# A nanobody against a peptidyl-prolyl cis-trans isomerase

An arginine stands on a strand of our target, a peptidyl-prolyl cis-trans isomerase, bringing a positive charge to the edge of a largely hydrophobic patch. We approach this site with a nanobody. Every structure here, and every shift in binding, comes from prediction, not measurement.

Here is the target: MTRWMAVLALAASVSVGQAQAQQAPQADPQNTLVLETTKGRILIALRTDLAPKHAERLKMLAREGYYNNVPFHRVIPGFMAQTGDGTRGDGTGGSKYPNLKAEFSKERFTRGVVGMARSMNPDSANSQFYIVYADAPHLNNDYTVVGRVIGGMDVADKLKPGEPVRDPDRITKMTVQSDGR

And here is the starting nanobody: DVQLVESGGGLVQPGGSLRLSCAASGRIFSTDLFGWFRQAPGKEREFVVAIQEGNITKDAVSLEGRFTISRDNAKNTVYLQINSLRPEDTAVYYCASARRLYGVGAKNPLIYTYWGQGTLVTVSS

Predicted structure:
Amino acid sequence: MTRWMAVLALAASVSVGQAQAQQAPQADPQNTLVLETTKGRILIALRTDLAPKHAERLKMLAREGYYNNVPFHRVIPGFMAQTGDGTRGDGTGGSKYPNLKAEFSKERFTRGVVGMARSMNPDSANSQFYIVYADAPHLNNDYTVVGRVIGGMDVADKLKPGEPVRDPDRITKMTVQSDGR
Amino acid sequence: DVQLVESGGGLVQPGGSLRLSCAASGRIFSTDLFGWFRQAPGKEREFVVAIQEGNITKDAVSLEGRFTISRDNAKNTVYLQINSLRPEDTAVYYCASARRLYGVGAKNPLIYTYWGQGTLVTVSS
């Protein structure tokens, strides 16, 4: 029997406001491609966790200048925009390096996903890639996901359509972001 | 340019077989992609199967084992063998082609540049 009271001491330390670094999927500049295009800038975060060999191929070719002045030669509204043929510019060319073995994953092809173009041989991707405009479930488990657009998807939406594209938009320059270009 | 002409359609009984041919002419490359599509009355055009350099798509229709695509480079002709025909296989069958080595999908009709006029397959009871 004794009811007392109230301690109200408050408190106080002002905590330093630190945001816990919640891991949003955030681009690593060493694995982010910067595409300067005739319609503006597009940023692609590479998925090295899904497609390490394909991601390295794209970075290597970017550093060599292979993608400079390369057209978006096939742009199909509601489906995807394809580019990355630095030798012929029409979908029939690849780099001087060997074709890559498939790196298929369970990642779904949804808007903004970047995949590797290939022949009907699963182990034939080389240098060409595409940006998906809308869900494309018929590509799931059948094409390599190499990345995703993290900036400039509205720029990708402005790419001149066609099959083939007359007077196409181009990648004027592609760099790895950490290289400072 | 490429021209494609299908033939071999007709009336068949359920359980029967047909071999469709697609004669290709013009500038034909061994690396060209060829596909078969079909369109039943009142339905949207549906992908059947495709071939490029001896590689064949996996799709729901092909996984049933009833549809087999092949290509004879010497004749510039693509074939579709259809076995165990069912009434739901009744459709106009179209051959299509695209000039490409590296591409995205083979099932989307929008990636094909050239189309034949089609051949009708009717499966009756």

We number sequentially along each chain, without an antibody numbering scheme. The arginine is the target's Arg74, and the binder's CDR3 runs past it, reaching both the patch around Phe79 and the neighbouring loops. CDR1 and CDR2 gather around the target's Met120. We compare each candidate with the template, meaning the best design so far.

## Threonine in place of Arg100

We begin with threonine in place of Arg100, in the binder's CDR3. The original arginine lies against the target's Arg74, positive charge beside positive charge.

The modelled interface improves, and this candidate becomes the template. Threonine still touches Arg74 but is neutral, so the gain probably comes from relieving repulsion.

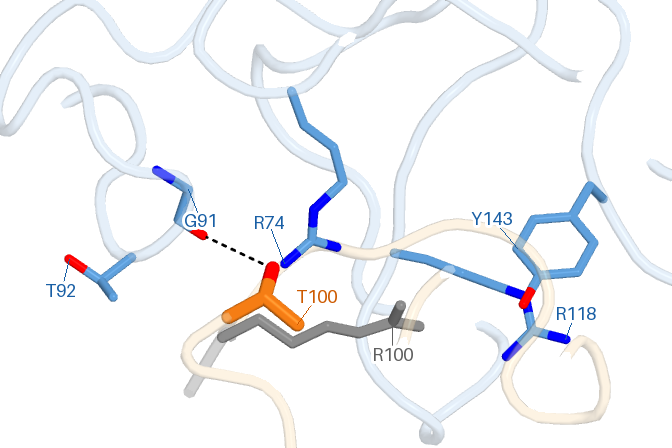
Threonine in place of Arg100 near the target's Arg74, Gly91 and Thr92, with the old side chain gray, the new one orange and target residues blue. Only one of the repeated predictions is pictured each time, with dashes for its possible hydrogen bonds; the text goes by what most predictions agree on, which may be fewer bonds.

## Valine in place of Ile111

Further along CDR3, Ile111 rests on the target's Phe79. What happens with valine, one carbon smaller?

The modelled interface holds level, and the template stays. Valine still reaches Phe79 and its backbone hydrogen-bonds to Arg74, while the binder's Asn108 loses touch with Phe79. Either branched hydrophobe seems to serve.

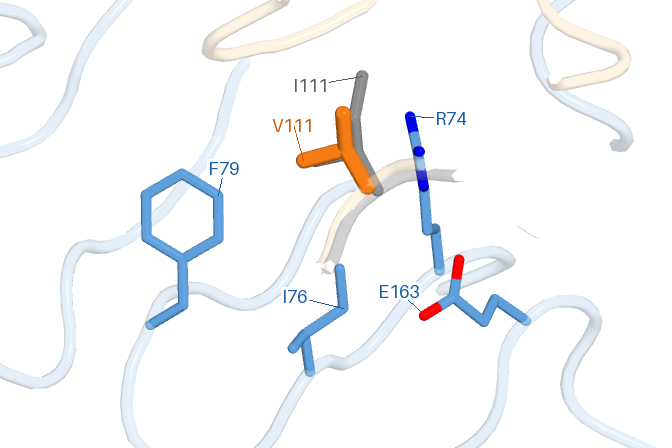
Valine in place of Ile111, with the target's Arg74, Ile76 and Phe79.

## Tyrosine in place of Val104

Now we put tyrosine in place of Val104. This CDR3 valine nestles among the target's Phe79, Met80, Ala117, Tyr130 and Leu139.

The modelled interface deteriorates sharply, so we keep valine. No reliable binding pose emerges, leaving no new contacts to read. The likely trouble is a large ring in a pocket sized for something small.

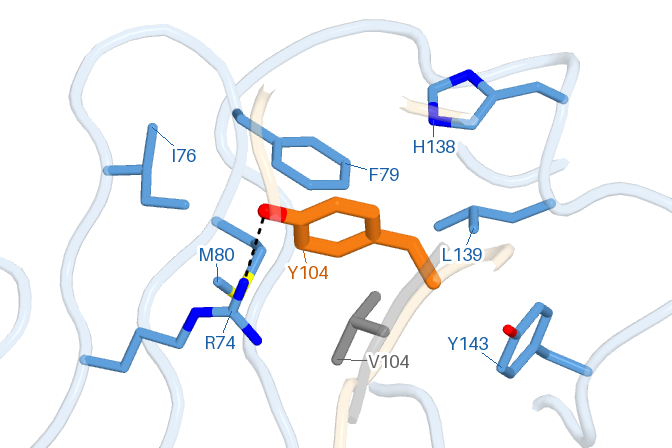
Tyrosine in place of Val104, with the target's Phe79, Met80 and Leu139.

## Isoleucine in place of Gly103

Next door, the binder's Gly103 makes a backbone-to-backbone hydrogen bond with the target's Arg118. This candidate has isoleucine there.

Here the modelled interface improves, and Ile103 joins Thr100 in the template. The backbone bond survives, and the new side chain lies against the target's Ser119 and Met120. It plausibly covers surface that glycine leaves bare, and may also stiffen the loop.

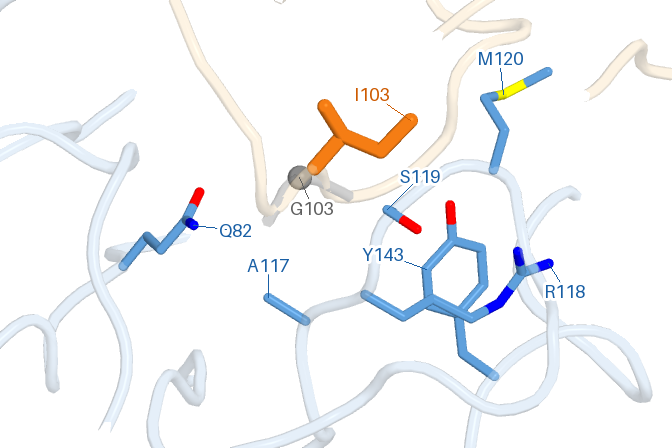
Isoleucine in place of Gly103, beside the target's Arg118, Ser119 and Met120.

## Methionine in place of Val104

Consider methionine in place of Val104, which in this template touches the target's Met80, Gln82, Ala117, Tyr130 and Leu139.

The result is a large deterioration of the modelled interface, and valine stays. Again the complex cannot be placed with confidence. Methionine is hydrophobic and flexible but, like tyrosine, longer than valine, which suggests that greasiness cannot make up for a poor fit.

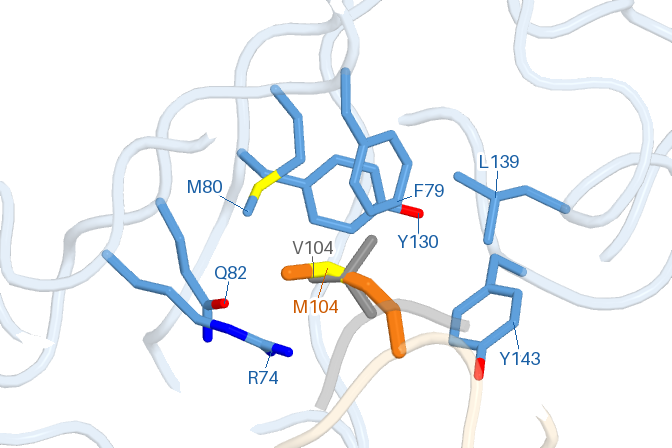
Methionine in place of Val104, among the target's Met80, Gln82, Tyr130 and Leu139.

## Proline in place of Ala106

The binder's Ala106, also in CDR3, only grazes the target's Met120 and Tyr143. We give it proline.

The modelled interface is essentially unchanged, and we retain alanine. Proline settles against Met120; elsewhere, the binder's Ile111 reaches Ile76 and its Thr113 hydrogen-bonds to the target's Glu163. The loop apparently tolerates the ring, but extra contacts need not mean stronger predicted binding.

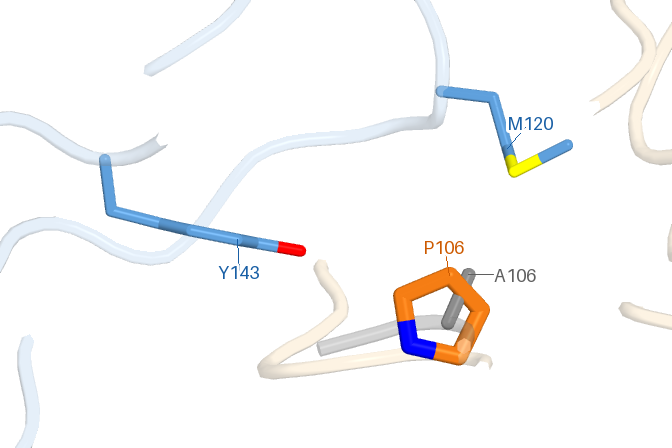
Proline in place of Ala106, near the target's Met120 and Tyr143.

## Glutamate in place of Ile111

Now take glutamate in place of Ile111, whose side chain leans on the target's Phe79, not far from Arg74.

The modelled interface deteriorates, and the change is dropped. Glutamate does form a salt bridge with Arg74, but it gives up Phe79, which the binder's Leu110 now touches. The binder's Ile103 also slips off Met120. The charge pair probably fails to repay the lost hydrophobic contact and the cost of shedding water.

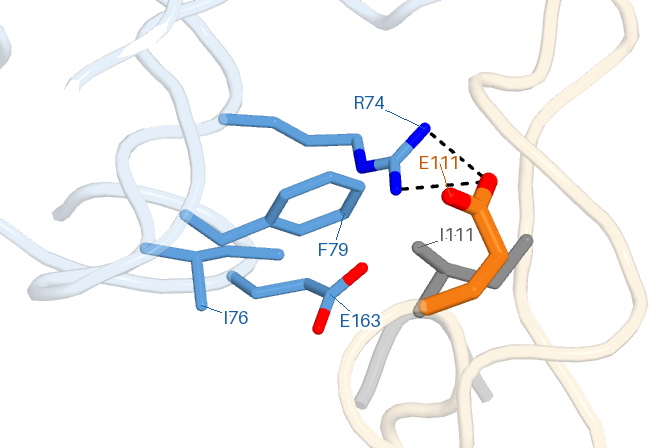
Glutamate in place of Ile111, with the target's Arg74 and Phe79.

## Valine in place of Thr57, lysine in place of Val104

Two changes come together here: valine in place of Thr57, a CDR2 residue touching the target's Met120, and lysine in place of Val104, in its pocket by Met80, Tyr130 and Leu139.

The modelled interface deteriorates severely, and neither is kept. With no trustworthy pose, we can only infer a cause. A long, charged lysine is the natural suspect, given the other replacements at 104, but we cannot separate out the effect of Val57.

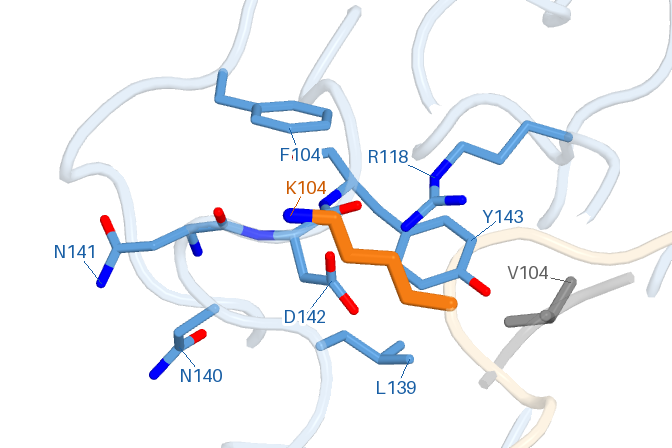
Lysine in place of Val104, laid onto the earlier design's pose, with the target's Arg118, Leu139 and Tyr143.

## Threonine in place of Asn55

In CDR2, Asn55 touches the target's Met120 and Asn121. This candidate carries threonine instead.

We see no real movement in the modelled interface, so the template stands. Threonine keeps Met120 and lets go of Asn121. Within CDR3, Thr113 gains its bond to Glu163 and Ile103 loses Met120. The Asn121 contact looks dispensable.

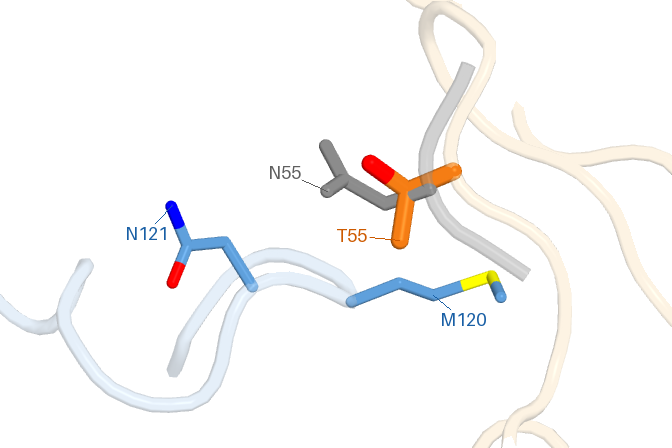
Threonine in place of Asn55, beside the target's Met120 and Asn121.

## Aspartate in place of Gly105 and of Ile111

Next, aspartate goes into CDR3 at both Gly105 and Ile111. The glycine's backbone hydrogen-bonds to the target's Tyr143, and the isoleucine covers Phe79.

The modelled interface deteriorates greatly, and we discard the pair. No dependable pose is found. Position 105 may lack room for a side chain, and an acid at 111 has already proved costly, but how the damage divides is unknown.

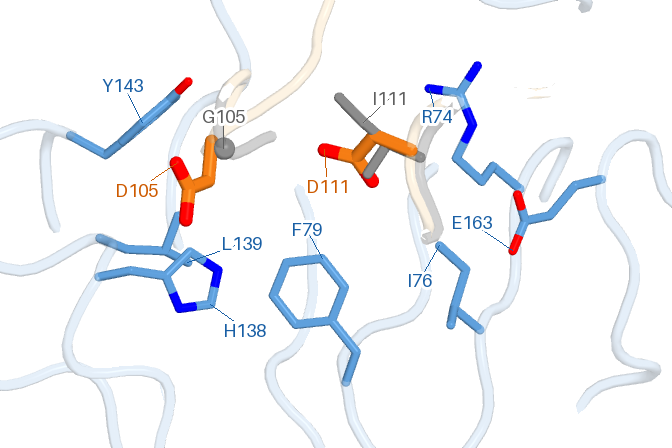
Aspartate in place of both Gly105 and Ile111, laid onto the earlier design's pose, with the target's Arg74, Phe79 and Tyr143.

## Phenylalanine in place of Ala50, proline in place of Arg99

Here we have phenylalanine in place of Ala50 in CDR2, and proline in place of Arg99 in CDR3. The alanine just brushes the target's Met120, and the arginine lightly meets Arg74, Asp90 and Thr92.

Together they make the modelled interface deteriorate, and both are left behind. Phenylalanine gains Met120 while the binder's Ile103 loses it, and proline only skims Asp90 and Thr92. Crowding or a distorted loop could be responsible; the contacts do not settle it.

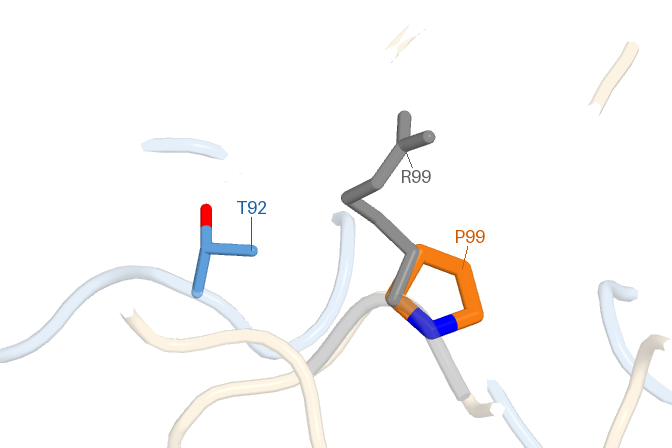
Proline in place of Arg99, near the target's Thr92.

## Glycine in place of Leu101

The binder's Leu101 bonds backbone to backbone with the target's Gly91 and lays its side chain on Thr92. Suppose we make it glycine.

The modelled interface deteriorates, so leucine remains. The backbone bond persists and the binder's Thr113 picks up Glu163, but this position no longer touches Thr92. Lost packing and a floppier loop are both plausible costs.

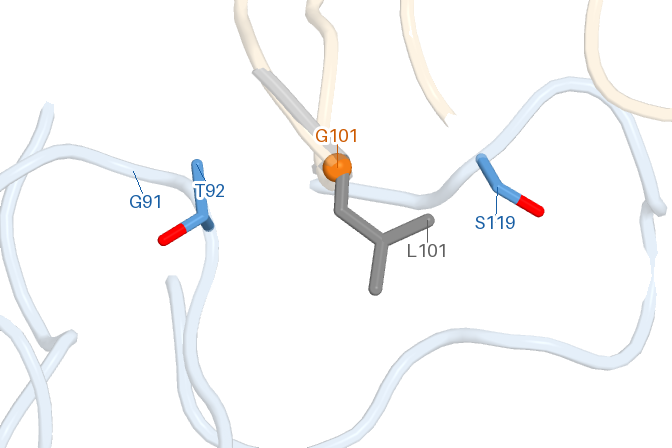
Glycine in place of Leu101, with the target's Gly91 and Thr92.

## Histidine in place of Tyr102, serine in place of Ala106

This candidate combines histidine in place of Tyr102 with serine in place of Ala106. The tyrosine's backbone bonds to the target's Gln82 and Gly91, and its ring fits among Thr92, Gly93, Ala117, Arg118, Asn126 and Gln128. The alanine hardly meets Met120 and Tyr143.

A steep deterioration of the modelled interface follows, and the template is unchanged. Histidine keeps the backbone bonds and adds hydrogen bonds to Gln128 and the Ser124 backbone, yet loses its packing against Thr92, Gly93 and Asn126. Serine touches Met120. The smaller ring may underfill its pocket, though serine could share the blame.

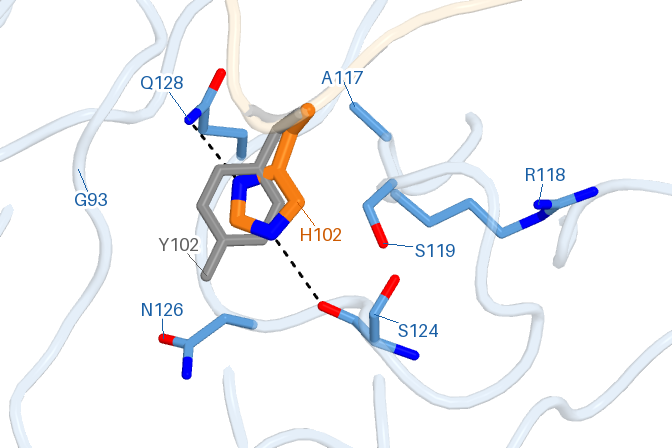
Histidine in place of Tyr102, among the target's Gly93, Ser124, Asn126 and Gln128.

## Glutamine in place of Tyr102

Now comes glutamine in place of Tyr102 as a single change, in that same pocket stretching from the target's Thr92 to Gln128.

The modelled interface deteriorates, and we keep tyrosine. Glutamine preserves the backbone bonds and adds hydrogen bonds to the backbones of Arg118 and Ser124, while the binder's Thr113 bonds to Glu163. But like histidine, it leaves Thr92, Gly93 and Asn126. Filling this space seems to matter more than adding polar contacts.

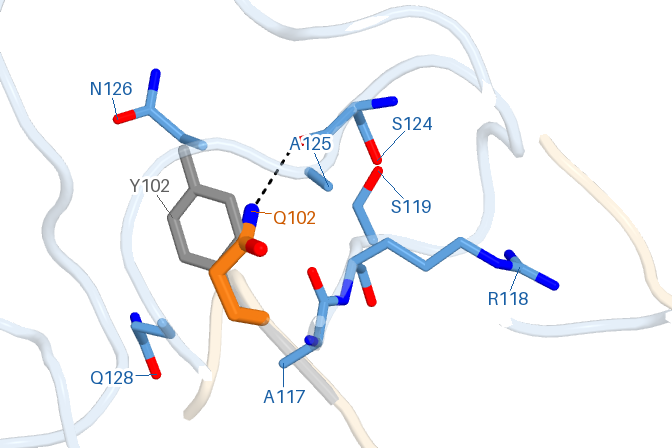
Glutamine in place of Tyr102, with the target's Arg118, Ser124 and Asn126.

## Arginine in place of Thr100

With arginine in place of Thr100, we restore the original residue in a template that now has Ile103. The threonine touches the target's Arg74 and hydrogen-bonds to the Gly91 backbone.

Once more the modelled interface deteriorates, and threonine stays. Arginine touches Gly91, bonds to the Asp90 backbone and forms a salt bridge with Glu163, which the binder's Thr113 also reaches. Yet it sits beside Arg74 again, and that repulsion appears to outweigh the gains.

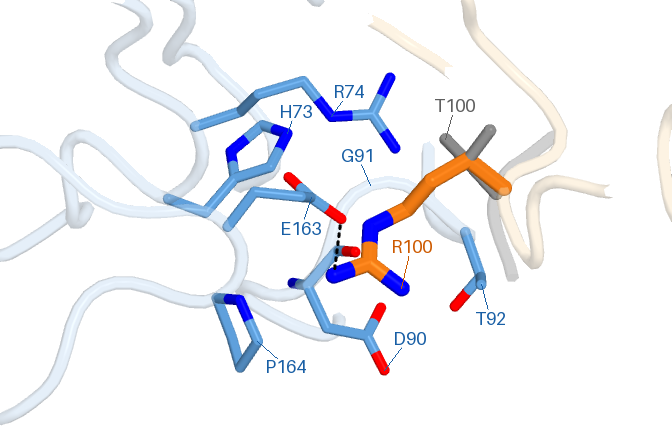
Arginine in place of Thr100, with the target's Arg74, Asp90 and Glu163.

## Valine in place of Asn55, threonine in place of Ala98

We pair valine in place of Asn55 with threonine in place of Ala98. The CDR2 asparagine touches the target's Met120 and Asn121; the CDR3 alanine has no consistent partner.

The modelled interface improves, and both changes enter the template. Valine rests on Met120 alone, a reasonable hydrophobic match. Thr98 hydrogen-bonds to the target's Glu163, as does the binder's Thr113, while Thr100 comes away from Arg74. Either change could supply the gain, since neither is tested alone.

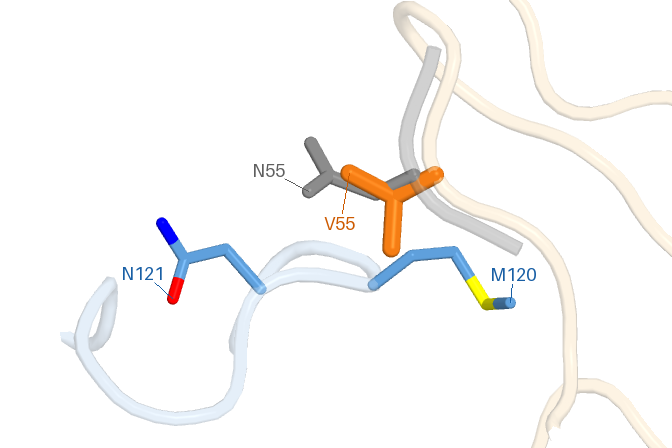
Valine in place of Asn55, beside the target's Met120 and Asn121.

## What the predictions favor

That candidate is the best overall, carrying Val55, Thr98, Thr100 and Ile103. Its modelled interface is confidently placed and greatly improved over the start.

Its sequence is: DVQLVESGGGLVQPGGSLRLSCAASGRIFSTDLFGWFRQAPGKEREFVVAIQEGVITKDAVSLEGRFTISRDNAKNTVYLQINSLRPEDTAVYYCASTRTLYIVGAKNPLIYTYWGQGTLVTVSS

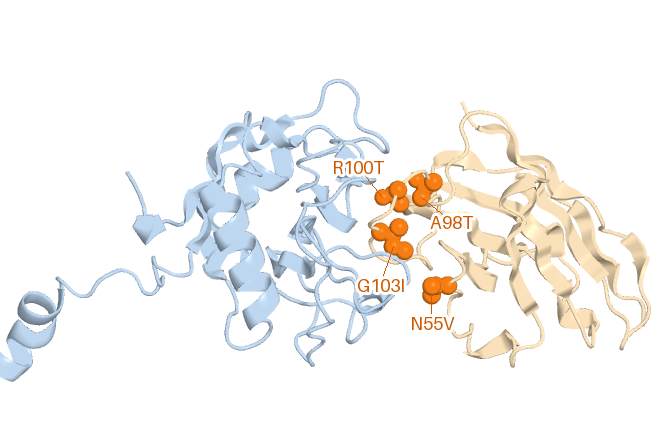
The final complex, with the target pale blue, the binder pale orange and side chains that differ from the start as orange spheres.

The predictions favor a CDR3 anchored by backbone hydrogen bonds to the target's Gly91, Gln82, Arg118 and Tyr143. Along that stretch of the binder, they favor leucine at 101 against Thr92, tyrosine filling the pocket at 102, isoleucine at 103 against Ser119 and Met120, and a compact valine at 104. Glycine is the cautious choice at 105.

Around this core, they favor a small neutral residue at 100 and a branched hydrophobe at 111, over the target's Phe79. Valine at 55, against Met120, and threonine at 98, bonded to Glu163, are supported as a pair.

They argue against a positive charge at 100 beside the target's Arg74, longer side chains at 104, and an acid at 111. Above all, they discourage trading a well-fitted side chain for a new hydrogen bond or salt bridge.